Mutating a minibinder against a lizard FLT3 ligand-like protein

The target is fms-related tyrosine kinase 3 ligand-like isoform X2, from Lacertinae.

Target sequence: MIWRHATPESFVVFVLLLLFLTQCESSKNCVFQHVPFESTNNTQLFLSKIKDLKQYLLLNYPVDMPSNLKPDGFCQEVWEVHLINKKLKHLASVSGIMLERMFFNITTHIVSFIKGCNIEDSCVRFVGTNITQFLNPVPYHIGNLADKMEKLIELKESADYSNCTIIQCQPEAPKVPGNARLSLQSTFGE

Starting binder sequence: SEEEAREYKRQRIAEEEKYIRAIRRYNRLKRELGGKDPETIAAQNEAREILDIQRELYELYLAAQ

Predicted starting complex, target first:
């Protein structure tokens, strides 16, 4: 039977798109053989670091937080820690010398913890909050991630987060079309 | 221009020195007089104003690059 259906090129492109959407090359990324810190008290470590940092911060000062992460019982903590690290690096970059050093003391510690986990986050959107709401959960996200990694390593000889390298986001509420340029202005720096 | 960006960065660093003094004063007054004392509130507002200036200088630095 000779009949015209969707072109073979359209089918090939569709299959290739599905392959790119299903998995990236994350087998090199986000697979941990050890928890980077040997301390079993990572939550307390970061509580202390956050307490020290808070002495120099206005607790009600506006910052933004992620607003549209899709719930994911396995990936959520590695996504949160990735986004926390990016925000702390940004705060360091807008600071002077002393506060920059304090932020880097924290982010250097986080980087050694999640080294080798490259996470794509382009879908993430942010809403306004304050420094307190941003900082208070940080020790618990890091502590929870460390605890889950340790448990996985004990049970399976590795903690495999390779399926978490692309953040999944909830469908967006309708945007206000006239503000798209203003959103891009917040990334303005060319 | 590159010269403008360097100047905004220099000003931002100088504003942090003011901010650190202001936030230390605020923390001391909060401990000694409480958070509702008018002098403590004034110190908090001073620190907030300096931080807002530092934030503006960062945006100007980005635009000048």
């Amino acid at each position: 039977m000779i009949w015209r259906h969707a072109t073979p090129e359209s089918f090939v492109v569709f299959v290739l798109l599905l392959l790119f959407l299903t998995q990236c090359e994350s087998s090199k990324n986000c697979v941990f053989q050890h928890v980077p810190f040997e301390s079993t008290n990572n939550t307390q470590l970061f509580l202390s670091k956050i307490k020290d940092l808070k002495q120099y911060l206005l607790l009600n000062y506006p910052v933004d937080m992620p607003s549209n992460l899709k719930p994911d019982g396995f990936c959520q903590e590695v996504w949160e820690v990735h986004l926390i690290n990016k925000k702390l690096k940004h705060l360091a970059s807008v600071s002077g010398i002393m506060l920059e050093r304090m932020f880097f003391n924290i982010t250097t510690h986080i980087v050694s913890f999640i080294k080798g986990c490259n996470i794509e986050d382009s879908c993430v959107r942010f809403v306004g909050t304050n420094i307190t709401q941003f900082l208070n959960p940080v020790p618990y996200h890091i502590g929870n991630l460390a605890d889950k990694m340790e448990k996985l390593i004990e049970l399976k000889e590795s903690a495999d987060y390779s399926n978490c390298t692309i953040i999944q986001c909830q469908p967006e509420a309708p945007k206000v079309p006239g503000n798209a340029r203003l959103s891009l202005q917040s990334t303005f720096g060319e | 221009s590159e010269e403008e960006a360097r100047e905004y960065k220099r000003q931002r660093i100088a504003e942090e020195e003011k901010y650190i003094r202001a936030i230390r004063r605020y923390n001391r007054l909060k401990r000694e007089l409480g958070g509702k004392d008018p002098e403590t509130i004034a110190a908090q507002n001073e620190a907030r104003e300096i931080l807002d200036i530092q934030r503006e200088l960062y945006e100007l630095y980005l635009a000048a690059q």

All structures and outcomes described here are computed predictions, and none has been checked by experiment.

1. The first round tries Q65→E at the binder's C-terminus, where the glutamine lies outside the helices and makes no lasting contact with the target. Computed binding is essentially unchanged, and the starting design remains the incumbent, the best design so far and the one that receives the next mutation. The glutamate finds no steady partner either, which probably explains why its charge matters so little. Some contacts shift elsewhere, to no net benefit.

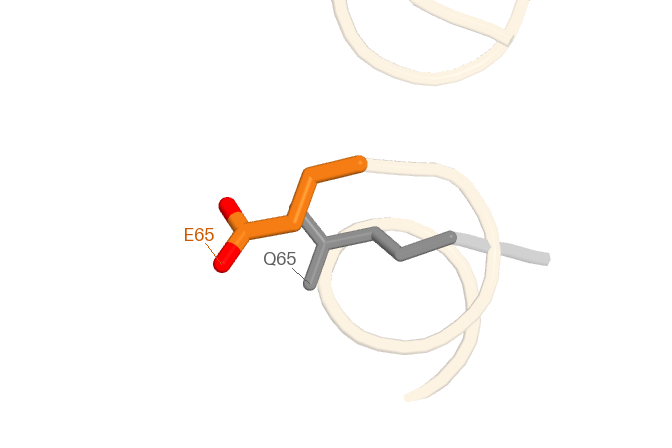
Q65→E, with the old side chain in gray and the new in orange; target residues, blue in close-ups, are too distant to appear here. In every panel, a dashed line is a polar contact in that particular model; the text counts only contacts that most of the models share.

2. R55→Y changes an arginine in the binder's second helix that rests against Y61, in a loop of the target. Computed binding goes up, and the variant becomes the incumbent. The tyrosine keeps the contact with target Y61 and also reaches V94, on a target helix, while binder Y58 gains a hydrogen bond to target S93. A broad, fairly rigid ring plausibly spans an aromatic and an aliphatic partner better than a flexible, charged chain does.

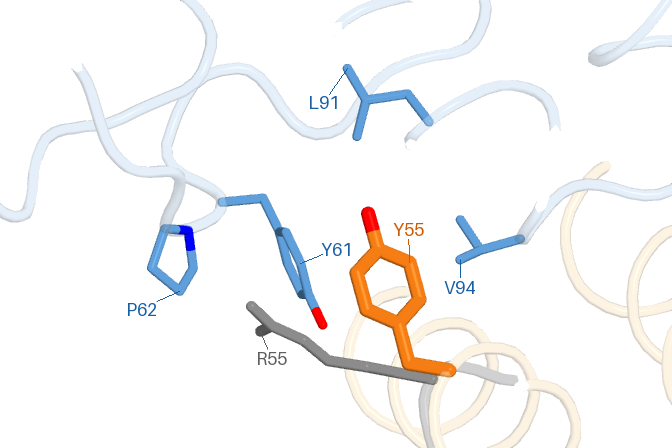
R55→Y, with target residues Y61, P62, L91 and V94.

3. In the binder's first helix, E16→N replaces a glutamate that hydrogen-bonds to the target backbone at G96, I97, M98 and L99 and lies against G96 and L99. Computed binding goes down sharply, so the glutamate stays. The variant cannot be placed reliably on the target. These target residues lead into a helix, where exposed backbone NH groups typically welcome a carboxylate; asparagine, shorter and neutral, probably lacks both the reach and the charge.

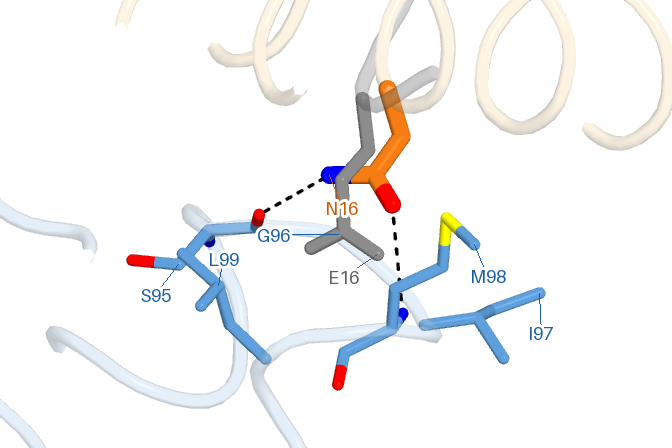
E16→N beside the target segment from S95 to L99.

4. Y58→D puts aspartate in place of a second-helix tyrosine that touches target S93 and V94 and hydrogen-bonds to S93. The mutation sends computed binding far down and is discarded. No dependable bound arrangement emerges, so the reason must be inferred from what is removed. A small, charged side chain is unlikely to cover the valine as a ring does, or to extend as far as the tyrosine hydroxyl.

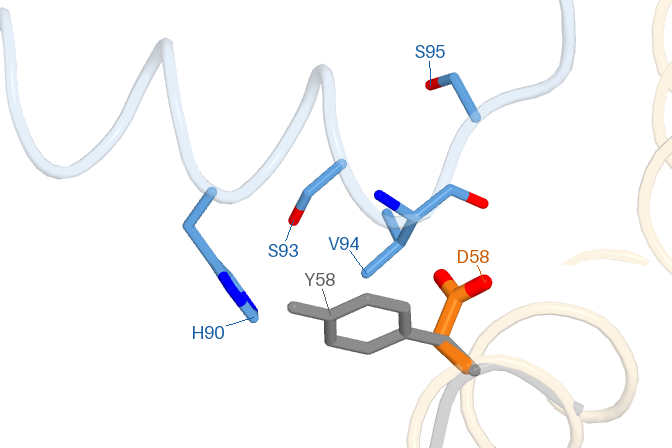
Y58→D laid onto the incumbent's pose, with target H90, S93, V94 and S95.

5. The next mutation, R48→M, concerns a second-helix arginine lying along target L58, Y61 and P62. Computed binding goes down by a wide margin, and the incumbent stands. The binder's position on the target becomes uncertain. Methionine resembles the long nonpolar stem of arginine, so the result suggests that the stem alone is insufficient and that the polar guanidinium tip also contributes.

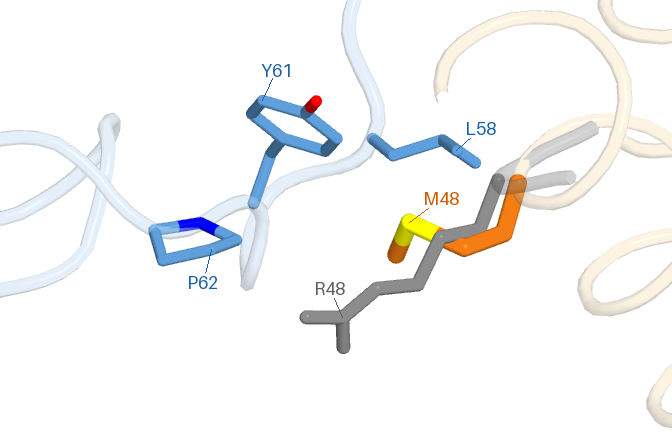
R48→M, with target L58, Y61 and P62.

6. R48→F offers an aromatic ring in place of the same arginine and its contacts with target L58, Y61 and P62. Computed binding again goes down steeply, and arginine is retained. The phenylalanine meets target L58 and N60 but leaves Y61 and P62. Other contacts disappear too: binder A47 parts from target L58, and binder D52 and Y58 lose their hydrogen bonds to target Y61 and S93, respectively. The ring appears to disturb the fit well beyond its own site.

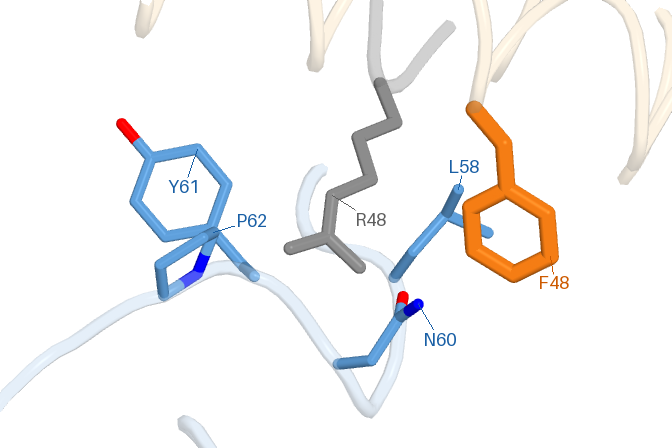
R48→F among target L58, N60, Y61 and P62.

7. E16→Q returns to the binder glutamate that holds the target backbone from G96 to L99, this time preserving its length while exchanging the carboxylate for an amide. Computed binding goes far down, leaving the incumbent in place. The model finds no trustworthy placement for the variant. Since glutamine has the reach that asparagine lacks, the likely requirement is the carboxylate itself, with its negative charge and its ability to accept hydrogen bonds on either oxygen.

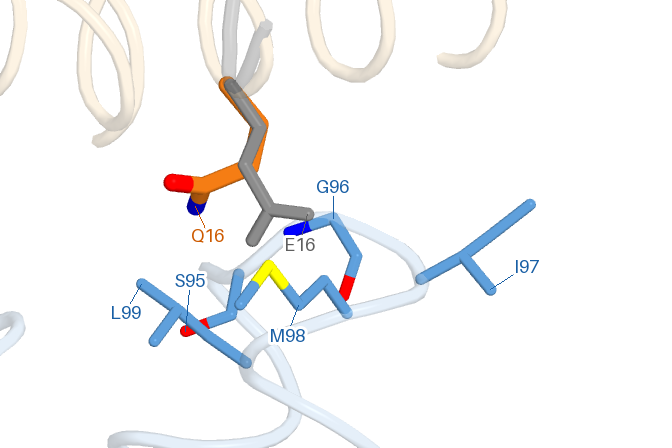
E16→Q laid onto the incumbent's pose, next to target S95 through L99.

8. With E16→L, a nonpolar side chain replaces the glutamate, which fits against target G96 and L99 in addition to bonding with the backbone there. Computed binding goes down heavily, and the mutation is dropped. The bound geometry is once more in doubt. Although target I97, M98 and L99 have hydrophobic side chains, what this binder position chiefly faces seems to be their polar backbone, to which a leucine side chain cannot hydrogen-bond.

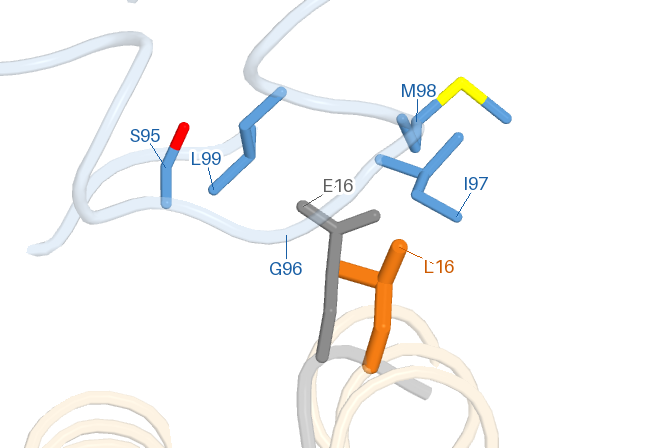
E16→L, with target S95, G96, I97, M98 and L99.

9. R48→E reverses the charge of the binder residue that leans on target L58, Y61 and P62. Computed binding goes down, though less than with methionine or phenylalanine, and the incumbent is kept. The glutamate touches only target L58, so lost packing against Y61 and P62 may account for the decline. Because an acid does less harm than those neutral residues, positive charge cannot be the whole explanation; the site may favor polarity together with arginine's length.

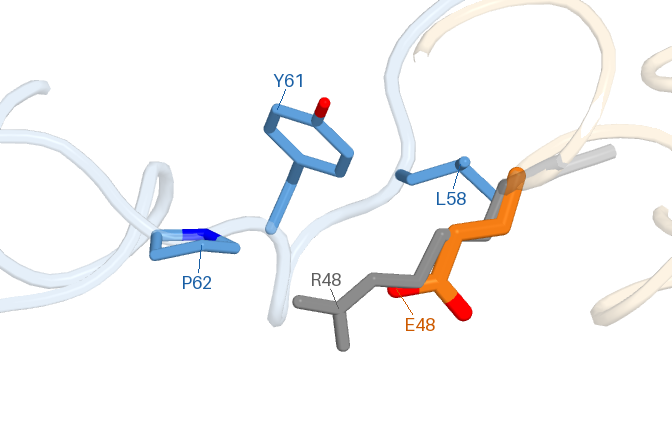
R48→E near target L58, Y61 and P62.

10. Y55→L exchanges the tyrosine adopted in round 2, which spans target Y61 and V94, for a smaller aliphatic residue. With leucine, computed binding goes down, so the tyrosine carries forward. Leucine touches the same target residues, and the identity of the partners therefore does not explain the difference. Possibly a flat ring covers them more fully, which would also fit tyrosine's advantage over arginine.

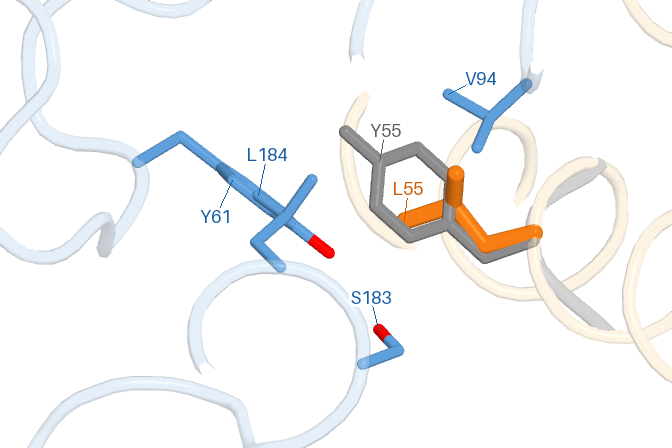
Y55→L, with the earlier binder laid onto the new pose and target Y61, V94, S183 and L184 drawn.

11. Y19→L alters a first-helix tyrosine that hydrogen-bonds to the backbone of target Y56 and L58 and sits against target L58 and L99. Computed binding goes up, and the new incumbent carries Y19→L/R55→Y. The leucine only grazes target L99. Binder I23 gains a contact with target L57, while binder N27 loses its hydrogen bond to the backbone of target Q55. These contacts do not readily explain the gain, although a smaller side chain may let the helix settle more comfortably against the target.

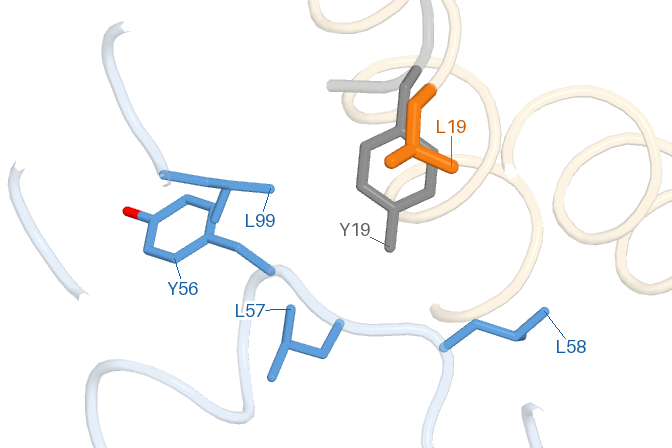
Y19→L, with target Y56, L57, L58 and L99.

12. On this incumbent, R48→Y replaces an arginine that now contacts target Y61 and P62. Computed binding goes down sharply, and the arginine stays. No convincing complex is predicted for the variant. Taken with the phenylalanine result, this suggests that a rigid ring suits the site poorly even when it bears a polar hydroxyl.

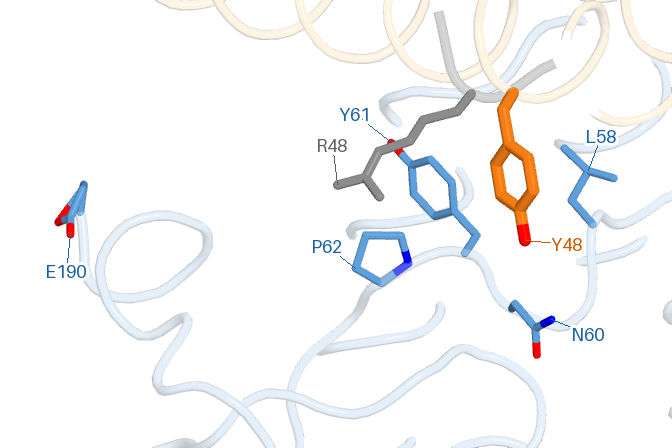
R48→Y, with target L58, N60, Y61, P62 and E190.

13. Q54→R lengthens a second-helix residue that just brushes target V94, S95 and G96, and gives it a positive charge. This round takes computed binding far down, so glutamine is kept. The arginine nevertheless hydrogen-bonds to the backbone of target V94 and presses against V94 and S95, leaving the loss unexplained by contacts alone. One possibility is that a bulky cation is costly to strip of water and accommodate beside the target segment that binder E16 recognizes.

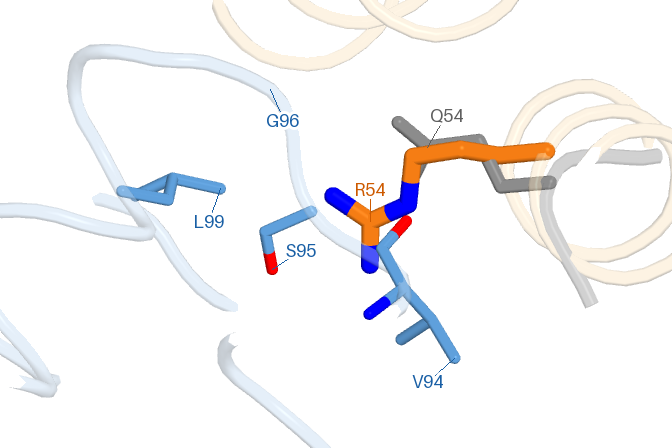
Q54→R alongside target V94, S95, G96 and L99.

14. Y58→I substitutes a branched aliphatic side chain for the binder tyrosine, which in the incumbent lies across target H90, S93 and V94. Computed binding goes down greatly, and the incumbent holds. Where the variant would sit is unclear. With both aspartate and isoleucine faring poorly, hydrophobicity alone seems inadequate; the position probably needs the length and flat face of the ring, and perhaps its hydroxyl.

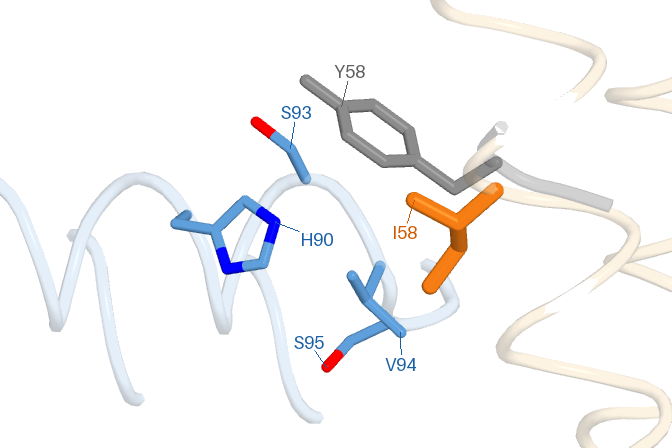
Y58→I laid onto the incumbent's pose, facing target H90, S93, V94 and S95.

15. In the first helix, R12→F replaces an arginine that hydrogen-bonds to the backbone of target S93, V94 and S95 and rests on V94. Computed binding goes a long way down, and the mutation is set aside. The prediction yields no reliable binding mode. Arginine probably serves here as a donor to carbonyl oxygens exposed at the end of a target helix, a role that a phenyl ring cannot fill.

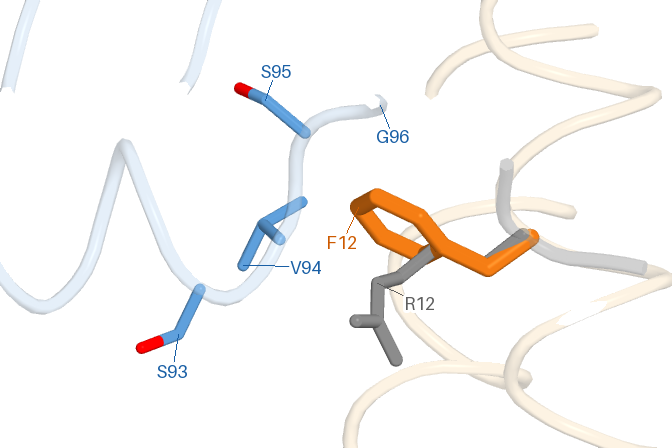
R12→F laid onto the incumbent's pose, with target S93 through G96.

16. L51→K introduces lysine at a second-helix position where leucine nestles against target L58 and Y61. Computed binding goes up, making this variant the incumbent. The lysine gives up target L58, stays against Y61 and forms a hydrogen bond with target S95. Its methylene chain apparently preserves enough of the nonpolar packing, while its amino group reaches a polar partner that leucine cannot use.

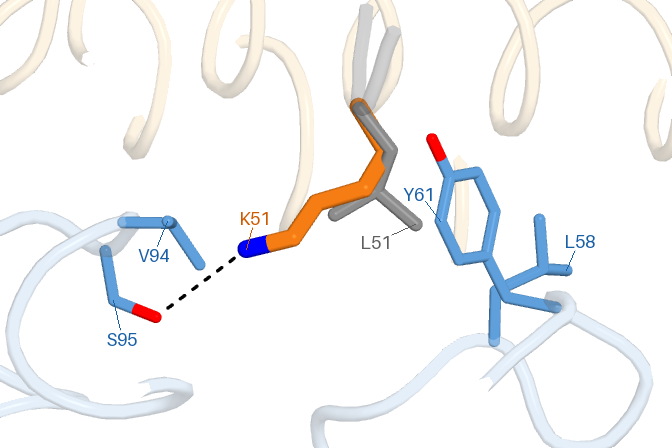
L51→K amid target L58, Y61, V94 and S95.

The best design overall carries Y19→L/L51→K/R55→Y, and its computed binding is far above that of the starting design.

Final binder sequence: SEEEAREYKRQRIAEEEKLIRAIRRYNRLKRELGGKDPETIAAQNEAREIKDIQYELYELYLAAQ

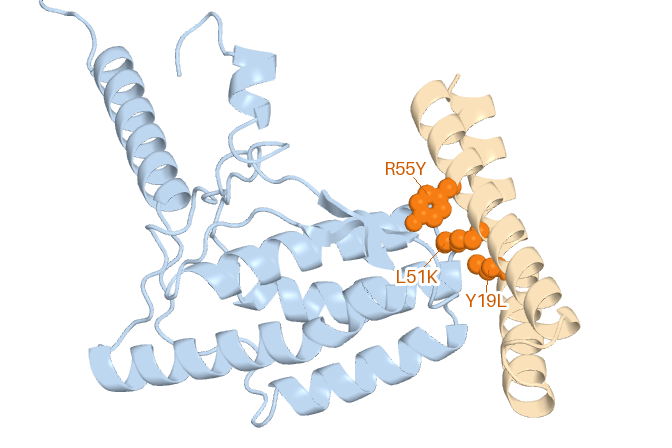
The whole final complex, with the target in pale blue, the binder in pale orange and the side chains changed by Y19→L/L51→K/R55→Y as orange spheres.

The predictions favor a binder that complements the target's exposed backbone from S93 to L99. That calls for glutamate at binder position 16, facing target G96 to L99, and arginine at position 12, donating hydrogen bonds around target S93 and S95. Tyrosine is preferred at binder position 58, over target H90, S93 and V94, and at position 55, between target Y61 and V94.

Around target Y61, the predictions favor long side chains with polar tips: arginine at binder position 48, which also covers target L58 and P62, and lysine at 51, which reaches target S95. At binder position 19, leucine is preferred to tyrosine despite making less contact. The modelled interface also includes binder I13 and I20 against target I97 and M98, binder I23, Y26 and A47 around target L58, and hydrogen bonds from binder Q44 and D52 to target N60 and Y61, although no round tests their importance.

The changes to avoid, by these predictions, are removing the carboxylate at binder position 16, replacing the arginine at 12 with a phenyl ring or the one at 48 with a nonpolar, aromatic or acidic residue, trading the tyrosines at 55 and 58 for smaller side chains, and placing arginine at 54, even though it adds a hydrogen bond.